# Side-chain swaps in a minibinder against a Lactobacillaceae thioesterase domain protein

The starting design is a helical, 64-residue minibinder that has no well-defined position on its target, a thioesterase domain-containing protein from Lactobacillaceae.

Target sequence: MTVAKFLHLNAEILTAELVTVTLPITAQTKQPYGVVHGGINALIAEEAASLGANEALKAAGRLDEVAVGVDIQTHHLASVTQGVLEGRATPIKIGGRIQTWQVTIREMITDTETAFSTVTLTSMSRPK

Starting binder: QPEFSEKALRLILAAANEFPADSTPEERAEMLEKFLEKLKDDPSFEKAKAKMEKIRDIFDKASQ

Here is the predicted structure of the unmutated complex.
């Protein structure tokens, strides 16, 4: 079981130009005091950016490679306690080896922006 | 700007809060009907219904 399956993180739009993912807020995503753990924002950001980066590799015909995150910066903007988190990832720069993506995370019922992230990824050969 | 009335927004959030409480797909469908009945005269009813159905579907997928 992957972390994405465990947390029910699903892609709604999946292209090299835009990725959207959703993650329902459950007890598994919360701190003991009832707000969503800030690390969930970073997890959403890295997953969405990784999916987009891999779509970019496919579009370039680089089917033997995968994108791996090497840096993430997440700015936590608001706390939420319920609803559904949505990450929206778009490319900043798609280079040969290095890709940089930005991700906005929001609670999609209230349209509350919970975080903004940048993710840097490198390409590598697929693991066996 | 505001996509929903304040009443509709509160009921969509209430539905999302009820869905994770070990509900089954059948229970979520019943909850959806009850929340929508409270909104039947709301001017944003069709938009609220679509949003509640999307949220219910996200939680249904999560329970599989």
């Amino acid at each position: 079981m992957t972390v994405a399956k465990f947390l029910h993180l699903n892609a709604e739009i999946l292209t090299a130009e835009l990725v959207t993912v959703t993650l329902p807020i459950t007890a598994q995503t919360k701190q003991p005091y009832g707000v969503v753990h800030g690390g969930i924002n970073a997890l959403i950001a890295e997953e969405a950016a990784s999916l987009g980066a891999n779509e970019a590799l496919k579009a370039a015909g680089r089917l033997d490679e995968v994108a791996v995150g090497v840096d993430i910066q997440t700015h936590h903007l608001a706390s939420v306690t319920q609803g559904v988190l949505e990450g929206r990832a778009t490319p900043i720069k798609i280079g040969g080896r290095i890709q940089t993506w930005q991700v906005t995370i929001r609670e999609m019922i209230t349209d509350t922006e919970t975080a903004f992230s940048t993710v840097t990824l490198t390409s590598m050969s697929r693991p066996k | 700007q505001p996509e929903f009335s304040e009443k509709a927004l509160r009921l969509i959030l209430a539905a999302a809060n009820e869905f994770p409480a070990d509900s089954t797909p059948e229970e979520r469908a019943e909850m959806l009907e009850k929340f929508l009945e409270k909104l039947k005269d709301d001017p944003s009813f069709e938009k609220a219904k679509a949003k509640m159905e999307k949220i219910r579907d996200i939680f249904d997928k999560a329970s599989q």

All structures and binding effects here are inferred by computation, and none has been measured. Each design is compared with the parent sequence, meaning the best one so far, and every swap is in the binder.

## Ile58→Met and Ala62→Ile

Ile58→Met with Ala62→Ile is predicted to weaken binding. Both sit late in helix 3, but neither this design nor its parent docks reliably, so contacts cannot explain the loss. The parent sequence stays.

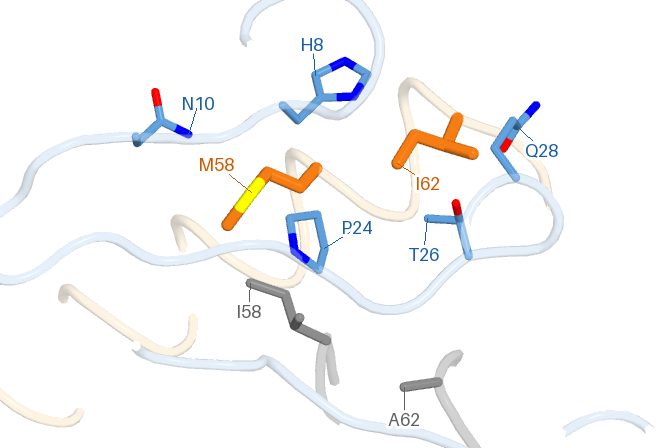
Ile58→Met and Ala62→Ile near target His8, Asn10 and Pro24, with old side chains gray, new ones orange and target residues blue. Each close-up shows one of several predicted models, with close polar atoms joined by dashes; the text counts only contacts that most of the models share.

## Leu9→Val, Pro20→Leu and Phe59→Trp

Leu9→Val and Pro20→Leu in helix 1, with Phe59→Trp in helix 3, leave predicted binding about the same. The binder's placement remains uncertain, and none is kept.

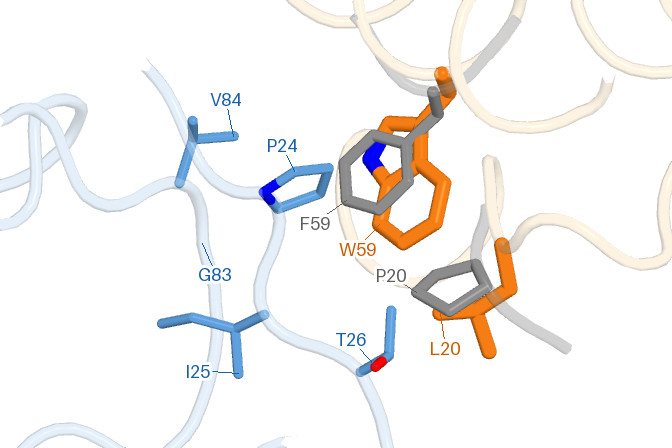
Phe59→Trp and Pro20→Leu near target Pro24, Ile25 and Thr26.

## Ile55→Leu

Ile55→Leu is computed to be unfavorable and is dropped. It only shifts the branch point of a helix 3 side chain, and there is no dependable interface to show why that matters.

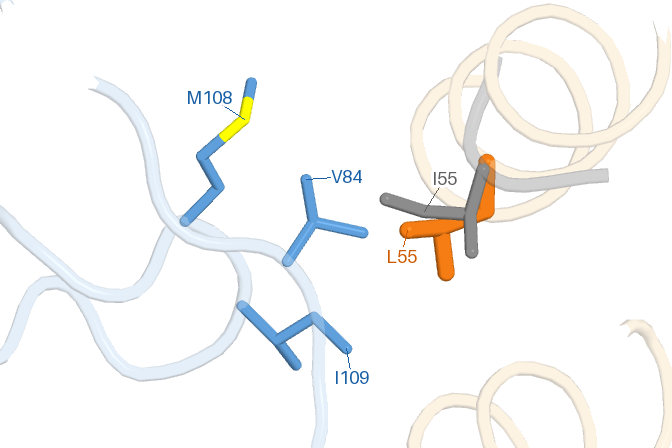
Ile55→Leu beside target Val84, Met108 and Ile109.

## Ile12→Leu, Lys54→Arg and Phe59→Ile

Together, Ile12→Leu, Lys54→Arg and Phe59→Ile are predicted to strengthen binding, and this becomes the parent sequence. The binder now takes a definite position. In helix 1, Leu12 rests against target Ile109. In helix 3, Ile59 meets target Pro24, while Arg54 lies along target Met108 and forms salt bridges with target Glu12 and Glu86. Arginine's broad charged group plausibly suits that acidic pair, though no single swap can take the credit.

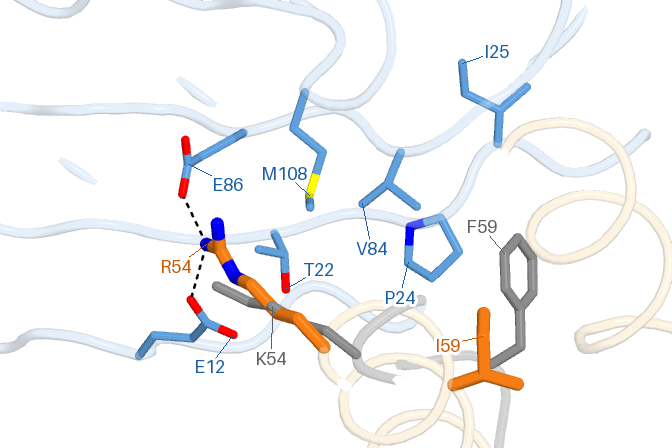
Lys54→Arg and Phe59→Ile with target Glu12, Pro24, Glu86 and Met108.

## Lys51→Met

Lys51→Met is computed to be favorable and is carried forward. The helix 3 lysine hydrogen-bonds to the backbone of target Met108, whereas methionine nestles against both Met108 and its neighbor Ile109. Covering these nonpolar side chains seems to be worth more than the hydrogen bond.

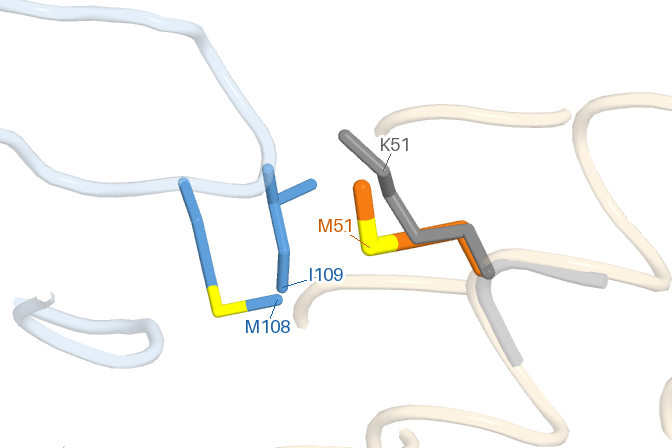
Lys51→Met beside target Met108 and Ile109.

## Leu9→Tyr, Ala16→Gly and Ile55→Glu

Combining Leu9→Tyr, Ala16→Gly and Ile55→Glu is predicted to weaken binding sharply, so the parent stands. There, Leu9 and Ile55 touch target Ile109 and Ala16 touches target Gly83, but the new design has no settled placement. A charge on a greasy patch, a helix-loosening glycine and a bulky ring could each contribute.

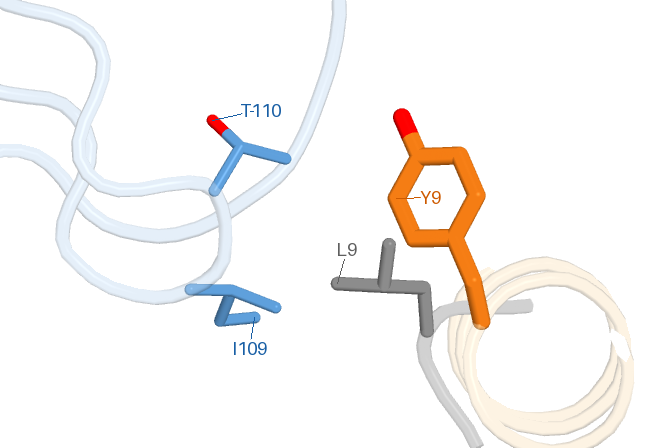
Leu9→Tyr near target Ile109 and Thr110.

## Ile58→Val and Ala62→His

The pair Ile58→Val and Ala62→His is computed to be unfavorable and is not kept. The shorter Val58 still reaches target Thr22 and Pro24 but loses Val84 and Met108. His62 stays against target His8, adding a hydrogen bond to target Asn10 and contact with Pro24.

Elsewhere, binder Pro20 gains target Thr26 and binder Arg54 regains its bridge to target Glu12, while binder Leu9 and Lys61 lose their packing with target Ile109 and Asn10, respectively. The added contacts apparently do not repay the lost packing.

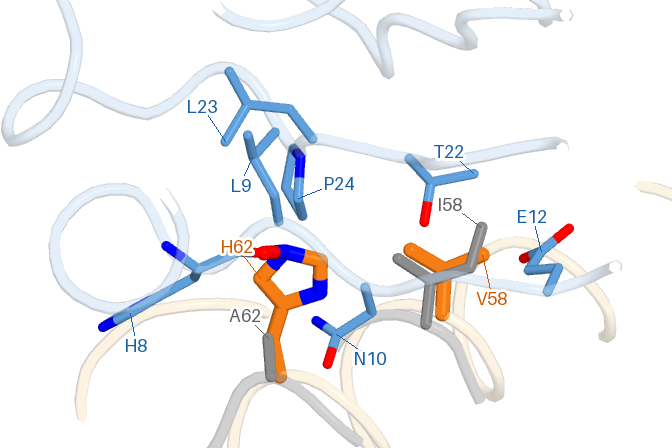
Ala62→His and Ile58→Val with target His8, Asn10, Thr22 and Pro24.

## Leu13→Met and Ala16→Leu

Leu13→Met with Ala16→Leu is computed to be strongly unfavorable, and both are discarded. The parent's Leu13 lies against target Gln82 and Ile109, with its Ala16 over target Gly83. The variant no longer docks clearly, perhaps because leucine crowds this close approach.

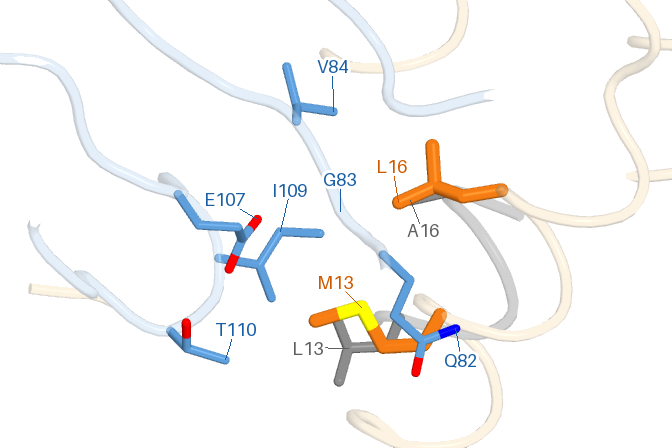
Leu13→Met and Ala16→Leu near target Gln82, Gly83 and Ile109.

## Leu12→Ile and Arg54→Lys

The reversions Leu12→Ile and Arg54→Lys are predicted to weaken binding greatly and are rejected. Ile12 still touches target Ile109 and Lys54 still touches target Met108, but the salt bridge to target Glu86 disappears. Binder Asn17 gains a hydrogen bond to target Gln82 as binder Ala16 leaves target Gly83. The missing bridge is a plausible cause, even though the swap also ends a like-charge approach to target Arg106.

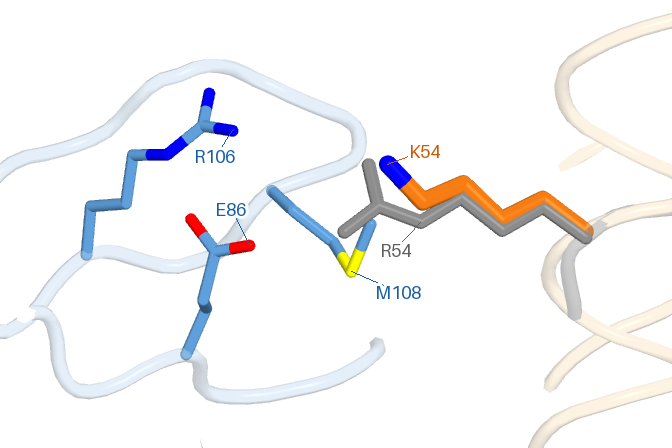
Arg54→Lys with target Glu86, Arg106 and Met108.

## Leu12→Tyr

On its own, Leu12→Tyr is computed to be highly unfavorable, so leucine stays. Leucine fits against target Ile109, whereas tyrosine leaves the binder without a reliable position. Its ring may be too large for the space.

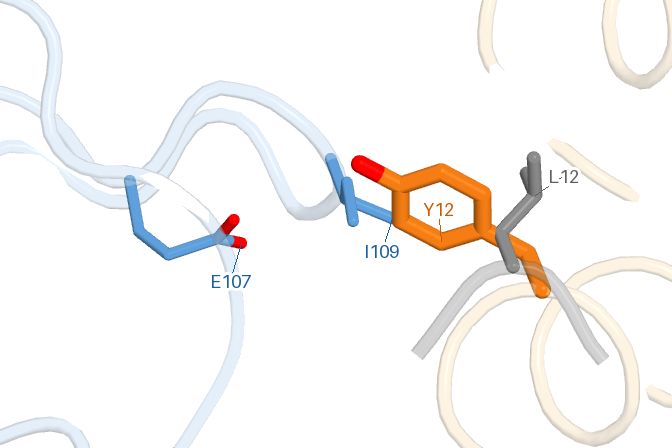
Leu12→Tyr near target Glu107 and Ile109.

## Met51→Leu, Arg54→Lys and Ala62→Leu

Met51→Leu, Arg54→Lys and Ala62→Leu are predicted to weaken binding severely, and none is retained. They alter the parent's contacts with target Met108 and Ile109, Glu86, and His8, respectively, and docking becomes uncertain. Arg54→Lys recurs in a large loss, which is suggestive but does not isolate it.

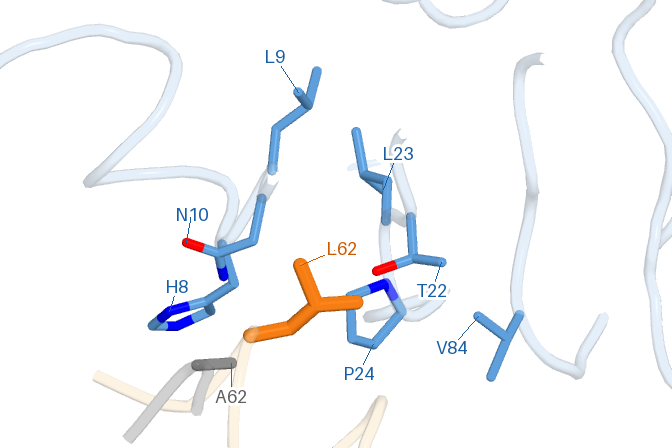
Ala62→Leu near target His8, Asn10 and Pro24.

## Ala16→Ile

Ala16→Ile is computed to be very unfavorable and is set aside. Alanine sits close against target Gly83, and with isoleucine no clear complex forms. This particular side chain probably holds helix 1 too far from the target loop.

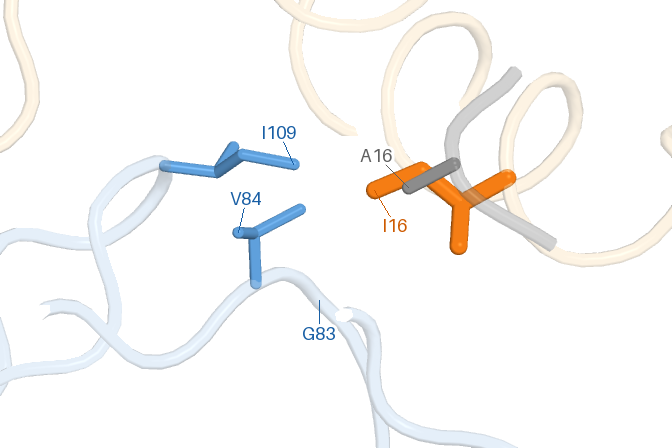
Ala16→Ile beside target Gly83, Val84 and Ile109.

## Ile58→Thr

With Ile58→Thr, binding is predicted to weaken greatly, so the parent is unchanged. Ile58 spans target Thr22, Pro24, Val84 and Met108, while the threonine design cannot be placed with confidence. A smaller, polar side chain likely covers this mostly nonpolar surface poorly.

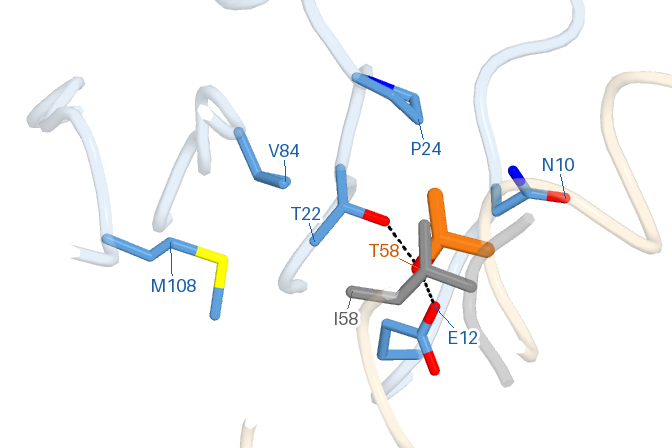
Ile58→Thr among target Thr22, Pro24, Val84 and Met108.

## Ile58→Gln, Lys61→Arg and Ala62→Val

The set Ile58→Gln, Lys61→Arg and Ala62→Val is computed to be strongly unfavorable and is dropped. In the parent, Lys61 leans on target Asn10 and hydrogen-bonds to the backbone of target Ala11, while Ala62's backbone bonds to target His8. The variant has no defined fit. Another polar residue at 58 is a likely contributor, though the other swaps may matter too.

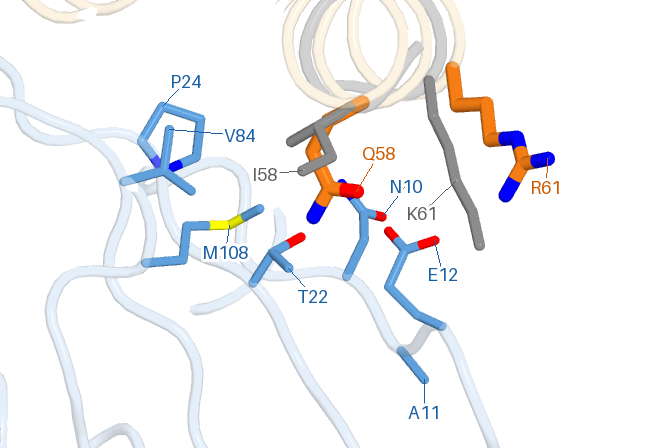
Ile58→Gln and Lys61→Arg with target Asn10, Ala11, Thr22 and Val84.

## Leu12→Gly, Arg54→Tyr and Ile55→Val

Making Leu12→Gly, Arg54→Tyr and Ile55→Val is predicted to weaken binding drastically, and the parent stays. Two side chains that touch target Ile109 shrink, and the charge pairing with target Glu86 goes. Any of these could explain why the binder loses its definite seat.

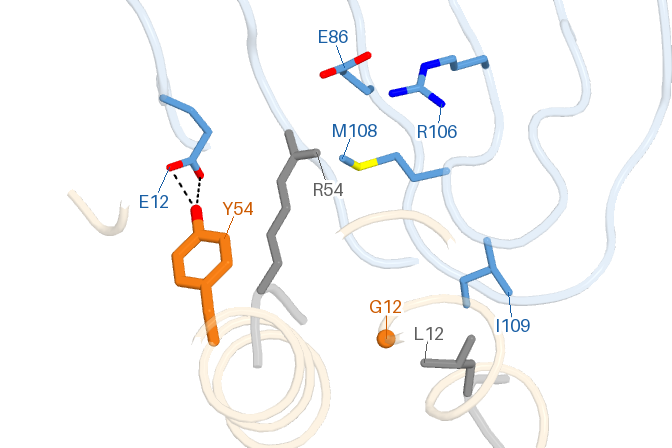
Arg54→Tyr and Leu12→Gly near target Glu86, Met108 and Ile109.

## Pro20→Leu

Pro20→Leu is predicted to strengthen binding and joins the parent sequence. Proline makes no consistent contact, whereas leucine reaches target Pro24. Binder Asn17 gains a hydrogen bond to target Gln82 and binder Ile55 picks up target Val84, while binder Ala16 and Ile59 release target Gly83 and Pro24. The same swap was in an early neutral combination, so its benefit may need an established interface.

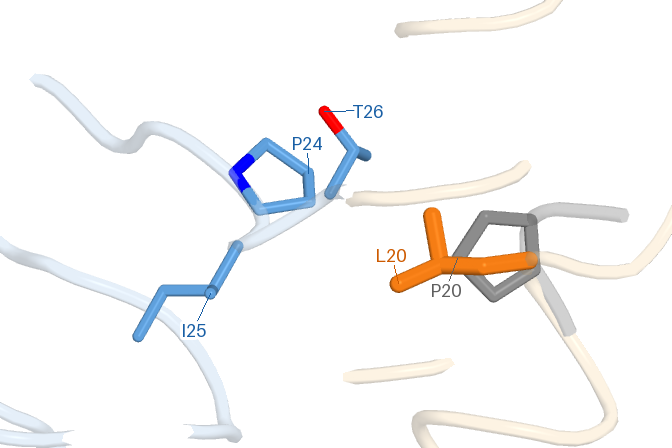
Pro20→Leu beside target Pro24, Ile25 and Thr26.

## Leu9→Val and Leu13→Gln

Leu9→Val plus Leu13→Gln is computed to be favorable, and both are kept. Val9 only grazes target Ile109 and Thr110, which leucine contacts fully. Gln13 preserves the contacts with target Gln82 and Ile109, and binder Ile58 picks up target Pro24 again. An amide may suit the polar Gln82, but the contacts do not clearly explain the gain.

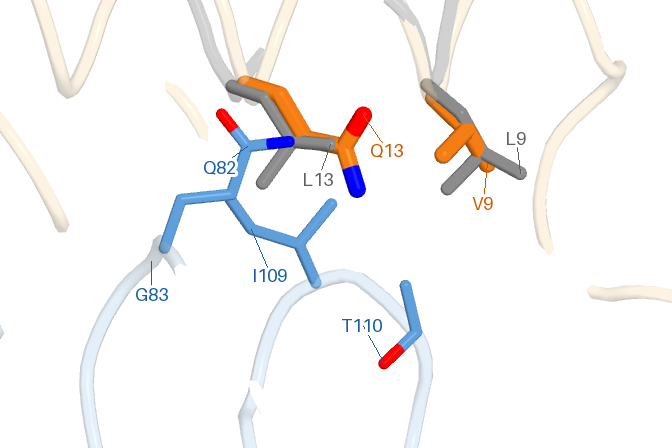
Leu13→Gln and Leu9→Val with target Gln82, Ile109 and Thr110.

## Leu12→Glu, Gln13→Ser and Ile58→Leu

Leu12→Glu, Gln13→Ser and Ile58→Leu together are predicted to weaken binding sharply and are not adopted. They put a charge by target Ile109, shorten the reach to target Gln82 and reshape the side chain over target Val84 and Met108. Docking becomes unreliable, with the charge a reasonable suspect.

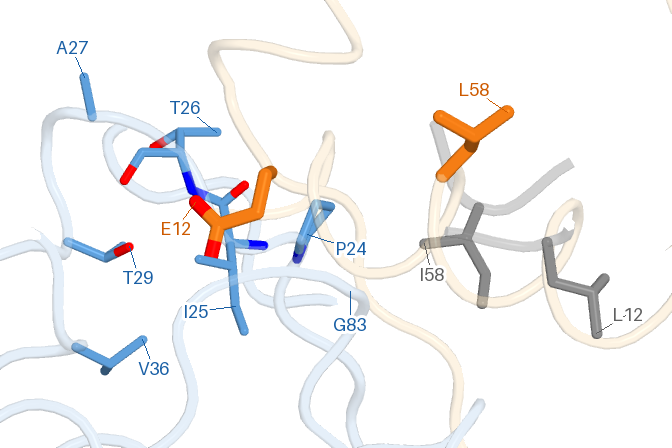
Ile58→Leu and Leu12→Glu with target Pro24, Ile25, Thr26 and Gly83.

## Glu6→Lys, Ala16→Val and Ile55→Leu

The design with Glu6→Lys, Ala16→Val and Ile55→Leu is computed to be favorable and is carried forward. Position 6 makes no lasting contact either way. Ala16 only brushes target Ile109, whereas Val16 settles on target Gly83. Leu55 keeps target Val84 and Ile109 and adds Met108, while binder Ile58 loses target Pro24.

Ile55→Leu alone is computed to be unfavorable in the starting design, as is the slightly larger isoleucine at 16 in a later parent. Both exact size and the surrounding sequence probably matter, and the three swaps' shares are unknown.

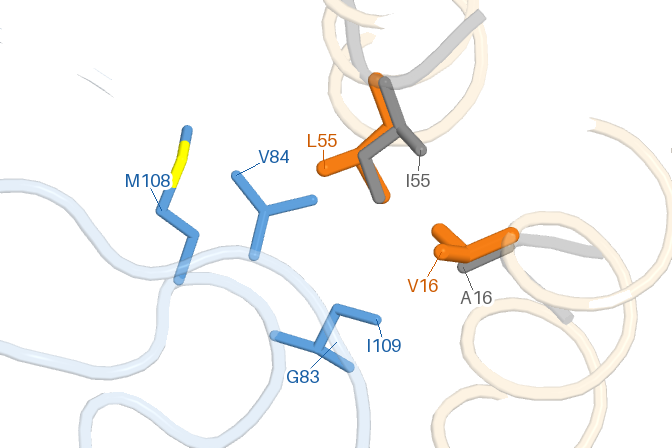
Ile55→Leu and Ala16→Val with target Gly83, Val84, Met108 and Ile109.

## The final design and what the target wants

That last design is the best overall, with a confidently modelled interface and far stronger predicted binding than the start.

Final binder: QPEFSKKAVRLLQAAVNEFLADSTPEERAEMLEKFLEKLKDDPSFEKAKAMMERLRDIIDKASQ

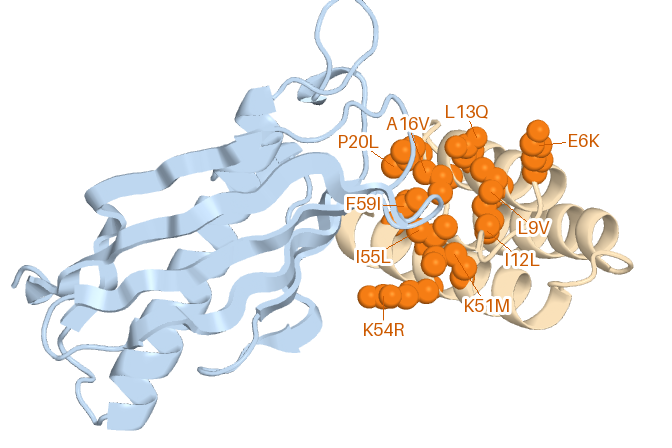
The final complex, with the target pale blue, the binder pale orange and side chains that differ from the start as orange spheres.

The predictions favor nonpolar, nonaromatic side chains from helices 1 and 3 over target Val84, Met108 and Ile109, supplied by binder Leu12, Met51, Leu55 and Ile58. Binder Leu20 extends this cover to target Pro24. Opposite target Gly83, position 16 does best with a compact residue, alanine or, in the final context, valine.

Around that core, they favor matched polar groups. Binder Arg54 pairs with target Glu86 despite the nearby target Arg106, and binder Gln13 and Asn17 hydrogen-bond to target Gln82. Binder Lys61 meets target Asn10 and Ala11, and the binder's small Ala62 sits at target His8.

The clearest things to avoid, each computed as a single swap, are tyrosine at 12, isoleucine at 16 and threonine at 58. With less certainty, the combined swaps also argue against acidic residues facing target Ile109, replacing Arg54 and enlarging Ala62.